The starting design is a 64-residue minibinder that lays two helices against a helical surface of its target, a DUF4296 domain-containing protein from Thermoflavifilum.

Target sequence: MHWIYAVACLIMIAGCKHHERVPKSYIQPEEMKNILLDMQAAQAYVDNMPYDSLHPRQEKLKYYYQQILELYHLNHQQFMRSYEYYVMHPVIMKMVYDSLLADVKRRQVIVDSLLIKKRFQHPIEK

Starting binder sequence: FKTGPMALKDLKENMEEDGKFLNELQKQLDEAEDSDTDLKADLKRQMIETIALVFADQFKVLFS

Computed backbone of the complex, before any changes:
């Protein structure tokens, strides 16, 4: 039993709740998860389009991503700043990834971003 | 959604595969001795690189 374990326990108590301490100036973990989910869905949607029907697959994705950020009241720079923070904090980003994957698994029902539904597809199918 | 069901299944499968590698890196990071800062830094670097690859297409579009 070393005093090192006593000090570690004190530090662990402070972070024991596994709180994601993302500074408030950045997108918070739950919102980041939702944005990334929408972006992943948009990417998958574009990837499953019929082959080279359009040159501007990149332009479609850029448009979809801009619409997604607008839905969350964010601009491109705000998102980029937050993403850079998360990439440099991979343990936090891993938690976001796991939560995102859990959402994908739980929802076998399609979850398109509301912007994609509103802008490009009307829910016609029943 | 007509494109959603198949696209969502593909997304799940891809994320599960990449997630397995991230899970292994996290496990090794959790098991690493606190004093072995070189190992911990290397594991975090690998996680950073893996995460960047997972989302590279999105950020290639956003950063260009």
């Amino acid at each position: 039993m070393h005093w090192i374990y006593a000090v570690a326990c004190l530090i662990m108590i402070a972070g024991c709740k596994h709180h994601e301490r993302v500074p408030k100036s950045y997108i918070q973990p739950e919102e980041m998860k939702n944005i990334l989910l929408d972006m992943q869905a948009a990417q998958a949607y574009v990837d499953n389009m019929p082959y080279d029907s359009l040159h501007p697959r990149q332009e479609k994705l850029k448009y979809y991503y801009q619409q997604i950020l607008e839905l969350y009241h964010l601009n491109h720079q705000q998102f980029m700043r937050s993403y850079e923070y998360y990439v440099m904090h991979p343990v936090i980003m891993k938690m976001v990834y796991d939560s995102l994957l859990a959402d994908v698994k739980r929802r076998q029902v399609i979850v398109d971003s509301l912007l994609i539904k509103k802008r490009f597809q009307h829910p016609i199918e029943k | 959604f007509k494109t959603g069901p198949m696209a969502l299944k593909d997304l799940k499968e891809n994320m599960e595969e990449d997630g397995k590698f991230l899970n292994e890196l996290q496990k090794q990071l959790d098991e690493a001795e606190d004093s072995d800062t070189d190992l911990k830094a290397d594991l975090k670097r690998q996680m950073i690189e893996t995460i960047a690859l997972v989302f590279a297409d999105q950020f290639k579009v956003l950063f260009s």

Every structure and every judgement of binding here is computed rather than measured.

On the binder's first helix, L8, L11, M15 and L22 follow the target helix running from K94 to Q108, while binder E16 forms a salt bridge with target K105. On the second, M47, I48 and I51 gather around target P90, binder F55 sits among target L36, Q40, M93 and Y97, and binder V61 and L62 meet target Y65. Each design is built on, and compared with, the current lead, initially this starting design. Substitutions always refer to the binder.

F55→V gives a much poorer predicted binder. The phenylalanine ring reaches target L36, Q40, M93 and Y97, whereas with valine the binder cannot be placed reliably. A short, branched side chain probably leaves too much of this largely hydrophobic site empty.

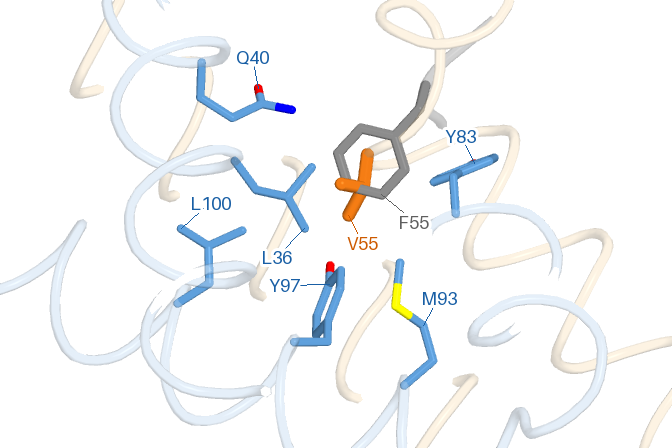
F55→V among target L36, Q40, M93 and Y97, with the old side chain gray, the new one orange and target residues blue. In every panel, a dashed line is a polar contact in that particular model; the discussion ignores those that don't recur across predictions.

N23→K + V61→W is a poorer predicted binder. Position 23 loses its hydrogen bond to target K94 and now places a like charge nearby. The tryptophan rests against target Q58, giving up valine's contacts with target L61, K62 and Y65. Either change could be responsible.

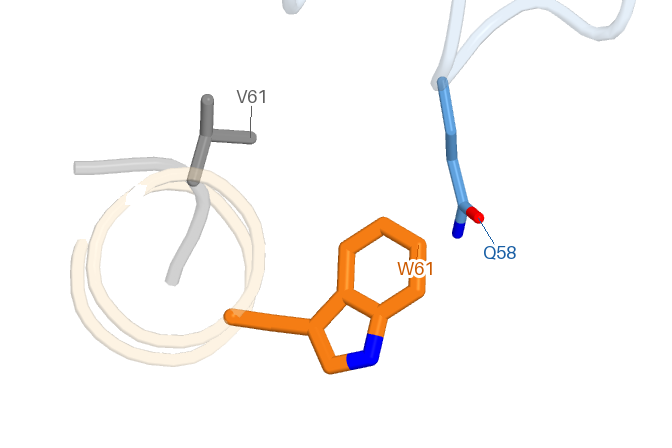
V61→W beside target Q58, with the old binder superimposed on the new pose.

With L11→D, the design is a far poorer predicted binder. Leucine lies against target Q40 and V104, and the aspartate variant has no dependable bound arrangement. The likely cost is that of burying a charge where a nonpolar side chain fits.

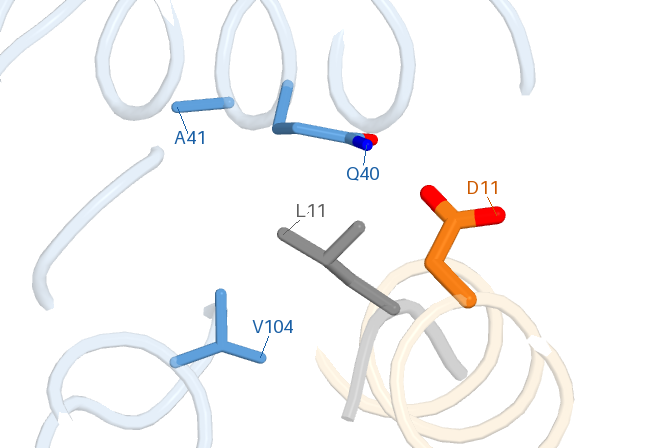
L11→D with target Q40, A41 and V104.

Q58→M makes a far better predicted binder and becomes the current lead. Glutamine hydrogen-bonds to target Q40 and touches Y65. Methionine gives up that bond but settles among target L36, M39, Y65, F79 and Y83, suggesting that a flexible, nonpolar chain fills a pocket that the amide leaves underused.

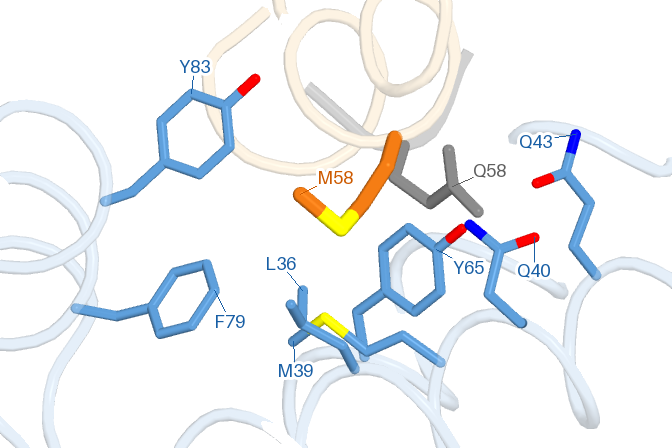
Q58→M amid target L36, M39, Q40, Y65, F79 and Y83.

L11→I + F59→N is a better predicted binder, and both substitutions join M58 in the current lead. Isoleucine keeps leucine's contacts with target Q40 and V104 and adds A41. Asparagine loses phenylalanine's contact with target M80 but hydrogen-bonds to target Y83, which binder L62 and F63 now also reach. The gain cannot be assigned to either substitution alone.

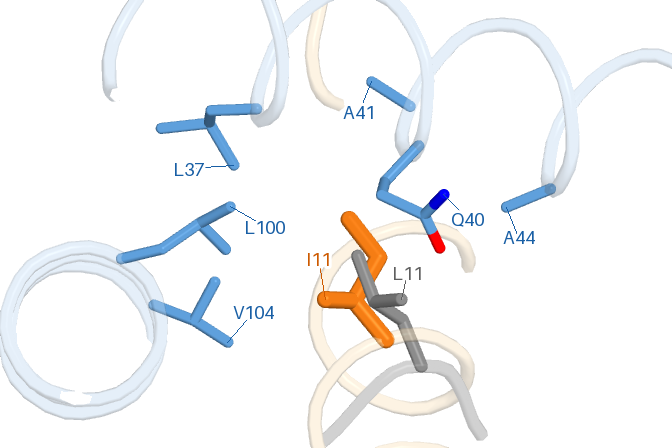
L11→I near target Q40, A41 and V104.

I48→F + S64→N yields a comparable predicted binder, so the current lead stands. Phenylalanine retains target P90 and adds V87, while position 64 only grazes the target with either side chain. Contacts lost elsewhere, including that of binder K44 with target P90, may offset the added packing.

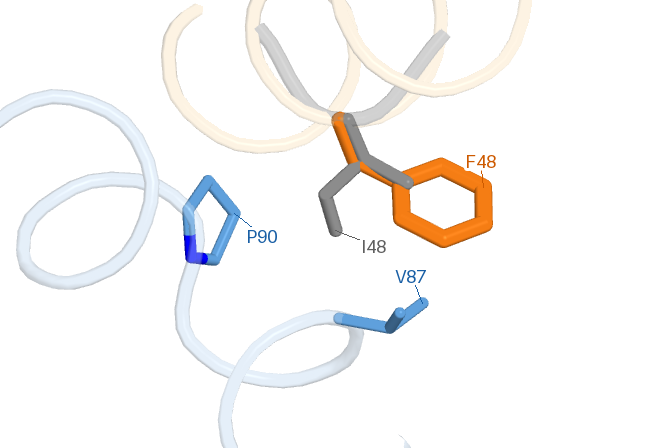
I48→F beside target V87 and P90.

The design carrying K9→Q + L22→W is a much poorer predicted binder. No reliable complex emerges for it. In the current lead, binder K9 merely brushes target Q108, whereas binder L22 rests on target K94 and Y97. Crowding by the bulky tryptophan is therefore the more plausible cause, although it is not tested alone.

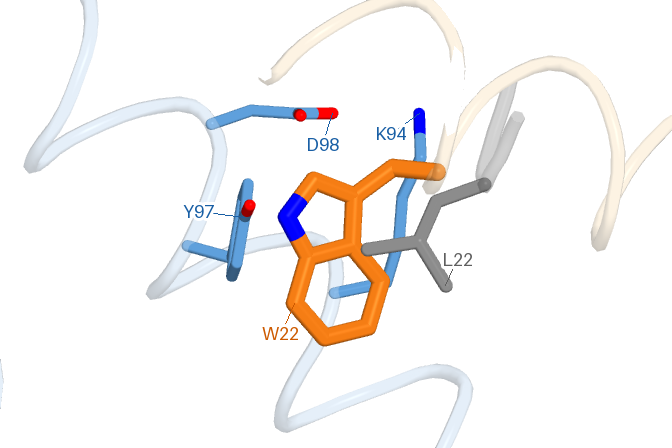
L22→W with target K94, Y97 and D98, the variant overlaid on the earlier design's pose.

M47→S produces a poorer predicted binder. Methionine spans target P90 and K94, but serine reaches only P90. The small hydroxyl side chain probably cannot replace methionine's packing against the nonpolar stem of the lysine.

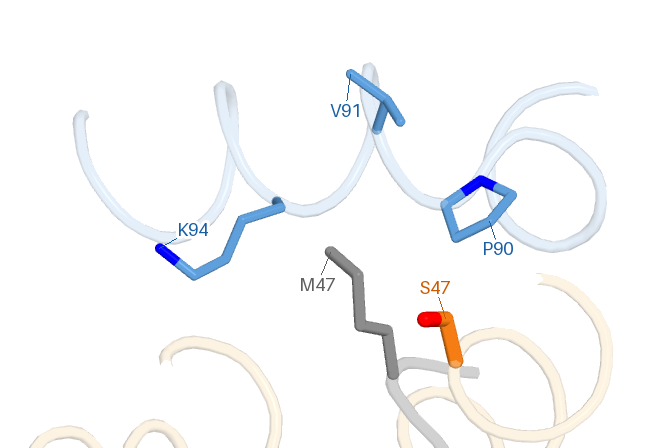
M47→S near target P90, V91 and K94.

After V54→K, the design is a far poorer predicted binder. Valine sits against target Y97, which lysine hardly touches. Losing that packing, and bringing a charge to the edge of a hydrophobic patch, may together explain the drop.

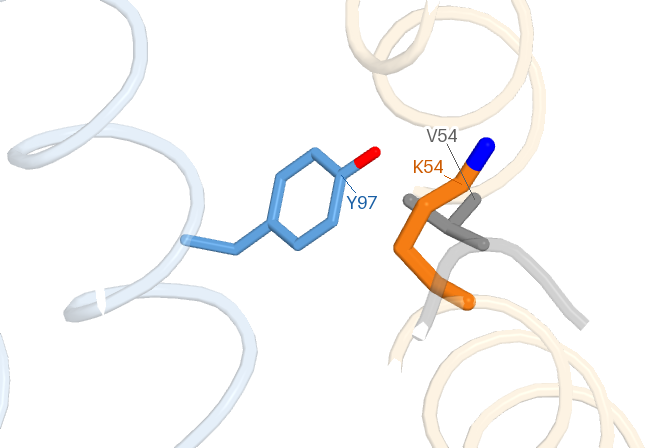
V54→K next to target Y97.

Q26→M + F63→R is neither a better nor a poorer predicted binder, and is not carried forward. Methionine turns a glancing approach to target V91 and K94 into close packing. Arginine keeps target M80, loses Y83 and forms a salt bridge with E84 where phenylalanine simply rests against it. The gains and losses may cancel.

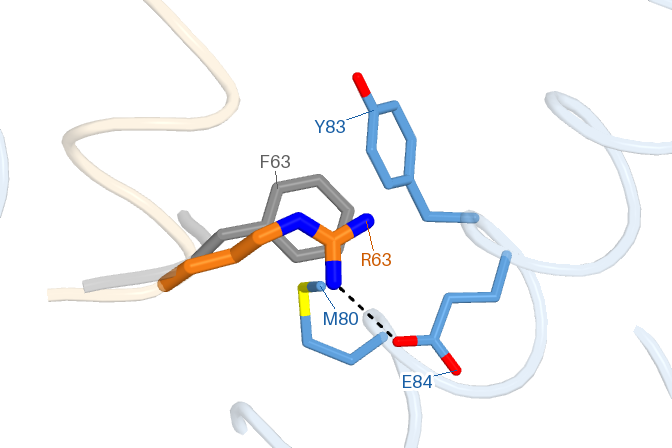
F63→R with target M80, Y83 and E84.

Combining I51→V + V54→M gives a poorer predicted binder. Position 51 still meets target M93 and position 54 still meets target Y97, so the local contacts do not explain the result. Packing lost elsewhere, such as that of binder E16 against target K105, could reflect a small shift in how the helices sit.

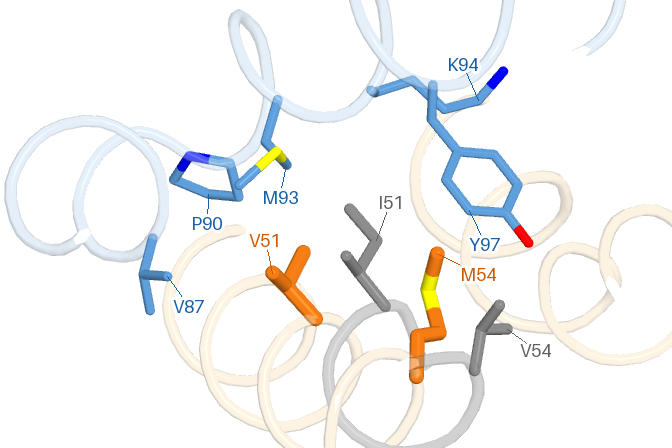
I51→V + V54→M alongside target P90, M93, K94 and Y97.

L8→E + F55→I is a much poorer predicted binder. In the current lead, the leucine touches target V104 and R107 and the phenylalanine touches target Q40 and Y97; the variant has no trustworthy placement. The result echoes F55→V and is consistent with a need for the large ring, though the new charge at position 8 may contribute.

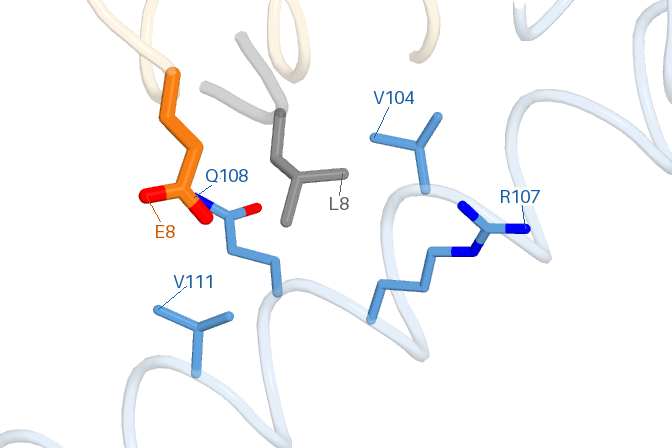
L8→E near target V104, R107, Q108 and V111, the variant overlaid on the earlier design's pose.

On its own, L22→Q makes a far poorer predicted binder. Glutamine preserves leucine's contact with target K94 but loses Y97. Since the two side chains are of broadly similar size, the position appears to need a nonpolar surface against the tyrosine ring.

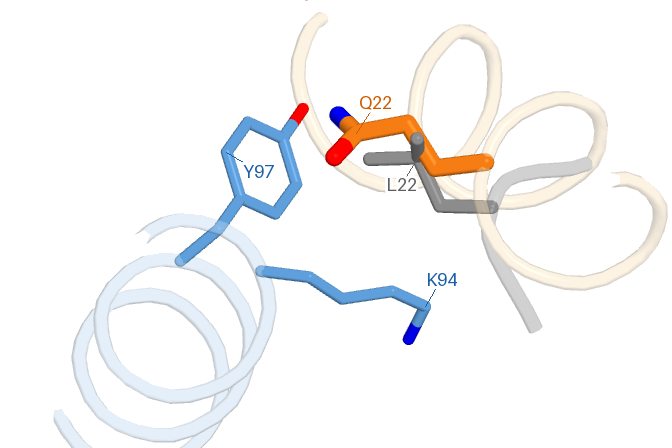
L22→Q beside target K94 and Y97.

With M58→N + N59→Y, the result is a much poorer predicted binder. Asparagine at 58 keeps target M39 and hydrogen-bonds to Y65, but no longer reaches L36 or Y83. Tyrosine at 59 touches target M80 and Y83, and its hydrogen bond goes to E84 instead of Y83. The new polar bonds seem not to repay a less well filled pocket, but the two effects are not separated.

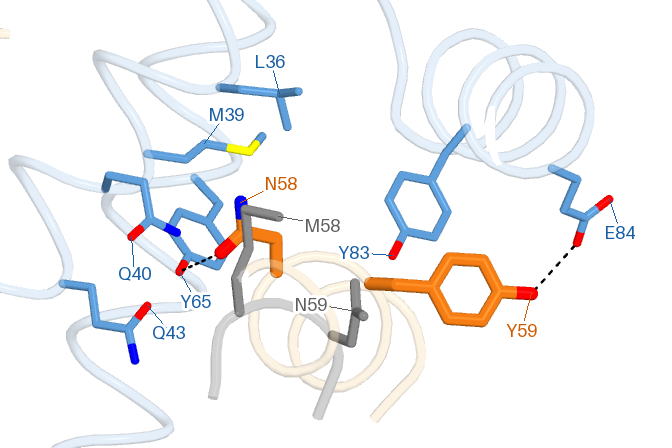
M58→N + N59→Y among target L36, M39, Y65, Y83 and E84.

G19→Y + V61→L ranks as a far poorer predicted binder. Glycine makes a backbone hydrogen bond to target Y97, which tyrosine replaces with packing against target K94, Y97 and D98. Leucine keeps most of valine's neighbours but loses target K62. A large ring at 19 may prevent the close approach that glycine allows, although the leucine could share the blame.

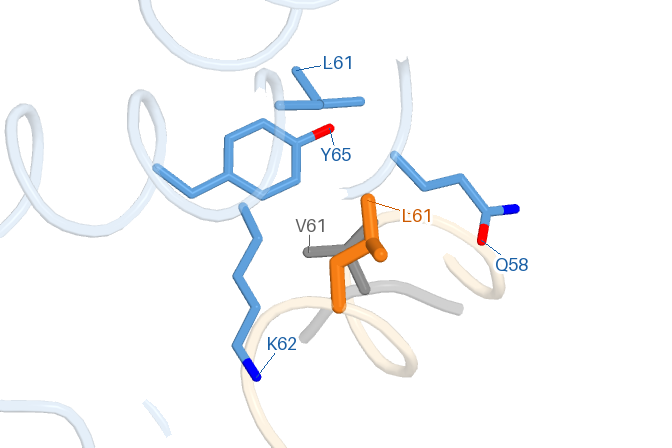
V61→L with target Q58, L61, K62 and Y65.

The pair N23→H + V61→Q gives a much poorer predicted binder. Histidine lacks asparagine's hydrogen bond to target K94 and scarcely reaches that residue. Glutamine meets the same target residues as valine, Q58, L61, K62 and Y65, but brings a polar amide among them. Both the lost bond and the added polarity are plausible costs.

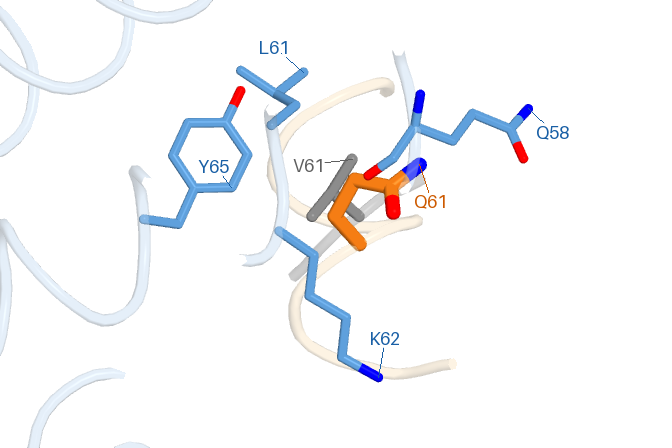
V61→Q among target Q58, L61, K62 and Y65.

F1→M + M58→R is a far poorer predicted binder. The phenylalanine covers a broad patch including target A42, Y45, Y64 and I68, where methionine finds no stable hold. Arginine hydrogen-bonds to target Q40 but loses Y83 and carries a charge in beside L36 and M39. As with the original glutamine, a bond to target Q40 may be a poor exchange for nonpolar filling, though the loss at position 1 could also matter.

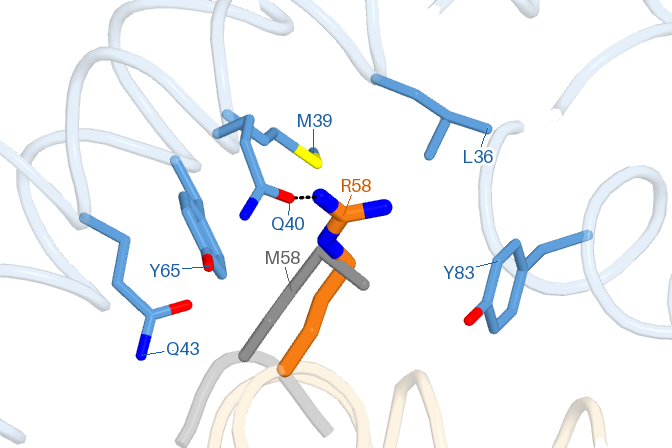
M58→R amid target L36, M39, Q40, Y65 and Y83.

F1→I leaves an essentially equivalent predicted binder, and the current lead is retained. Isoleucine holds target A42, Y45 and Y64 while releasing D38, A41 and I68. The remaining hydrophobic contact apparently suffices without an aromatic ring.

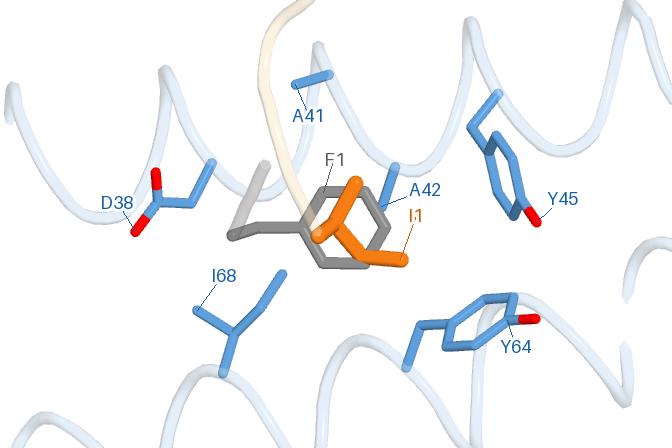
F1→I with target D38, A41, A42, Y45, Y64 and I68.

D10→E + V61→A results in a poorer predicted binder. Glutamate keeps aspartate's hydrogen bond to target N48 but brings its negative charge near target D47. Alanine still touches target L61, K62 and Y65, yet falls short of target Q58. Repulsion, looser packing or both may be at work.

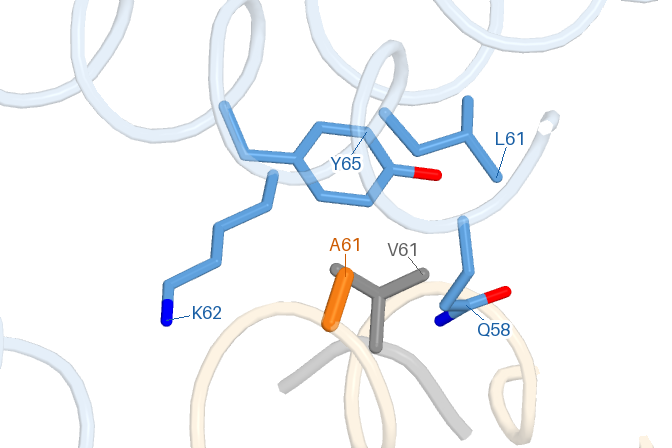
V61→A beside target Q58, L61, K62 and Y65.

The best design of the series carries L11→I + Q58→M + F59→N. It is a far better predicted binder than the starting design, and its interface is modelled with confidence.

Final binder sequence: FKTGPMALKDIKENMEEDGKFLNELQKQLDEAEDSDTDLKADLKRQMIETIALVFADMNKVLFS

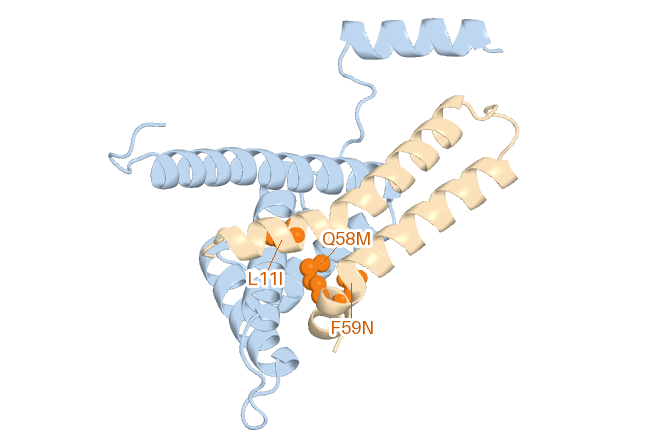
The final complex, with the target pale blue, the binder pale orange and the side chains that differ from the start shown as orange spheres.

Against this target, the predictions favor nonpolar side chains matched in size to their sites. The clearest case is methionine at binder position 58, in the pocket lined by target L36, M39, Y65 and Y83. Around target Y97 they favor binder F55, V54 and L22, supported by binder M47 against target P90 and K94, and by isoleucine or leucine at 11 against target V104. Paired substitutions argue more tentatively for keeping binder G19 and V61, and the hydrogen bonds from binder N23 and N59 to target K94 and Y83, respectively.

The margins appear more tolerant, accepting isoleucine at 1 and, in the pairs tested, phenylalanine at 48 or arginine at 63. The changes to avoid are a charge at 11 or 54, a polar side chain at 22 or 58, a small residue at 47 or 55, and probably extra bulk at 19 or 22. Where a polar bond comes at the expense of hydrophobic packing in the position 58 pocket, the predictions favor the packing.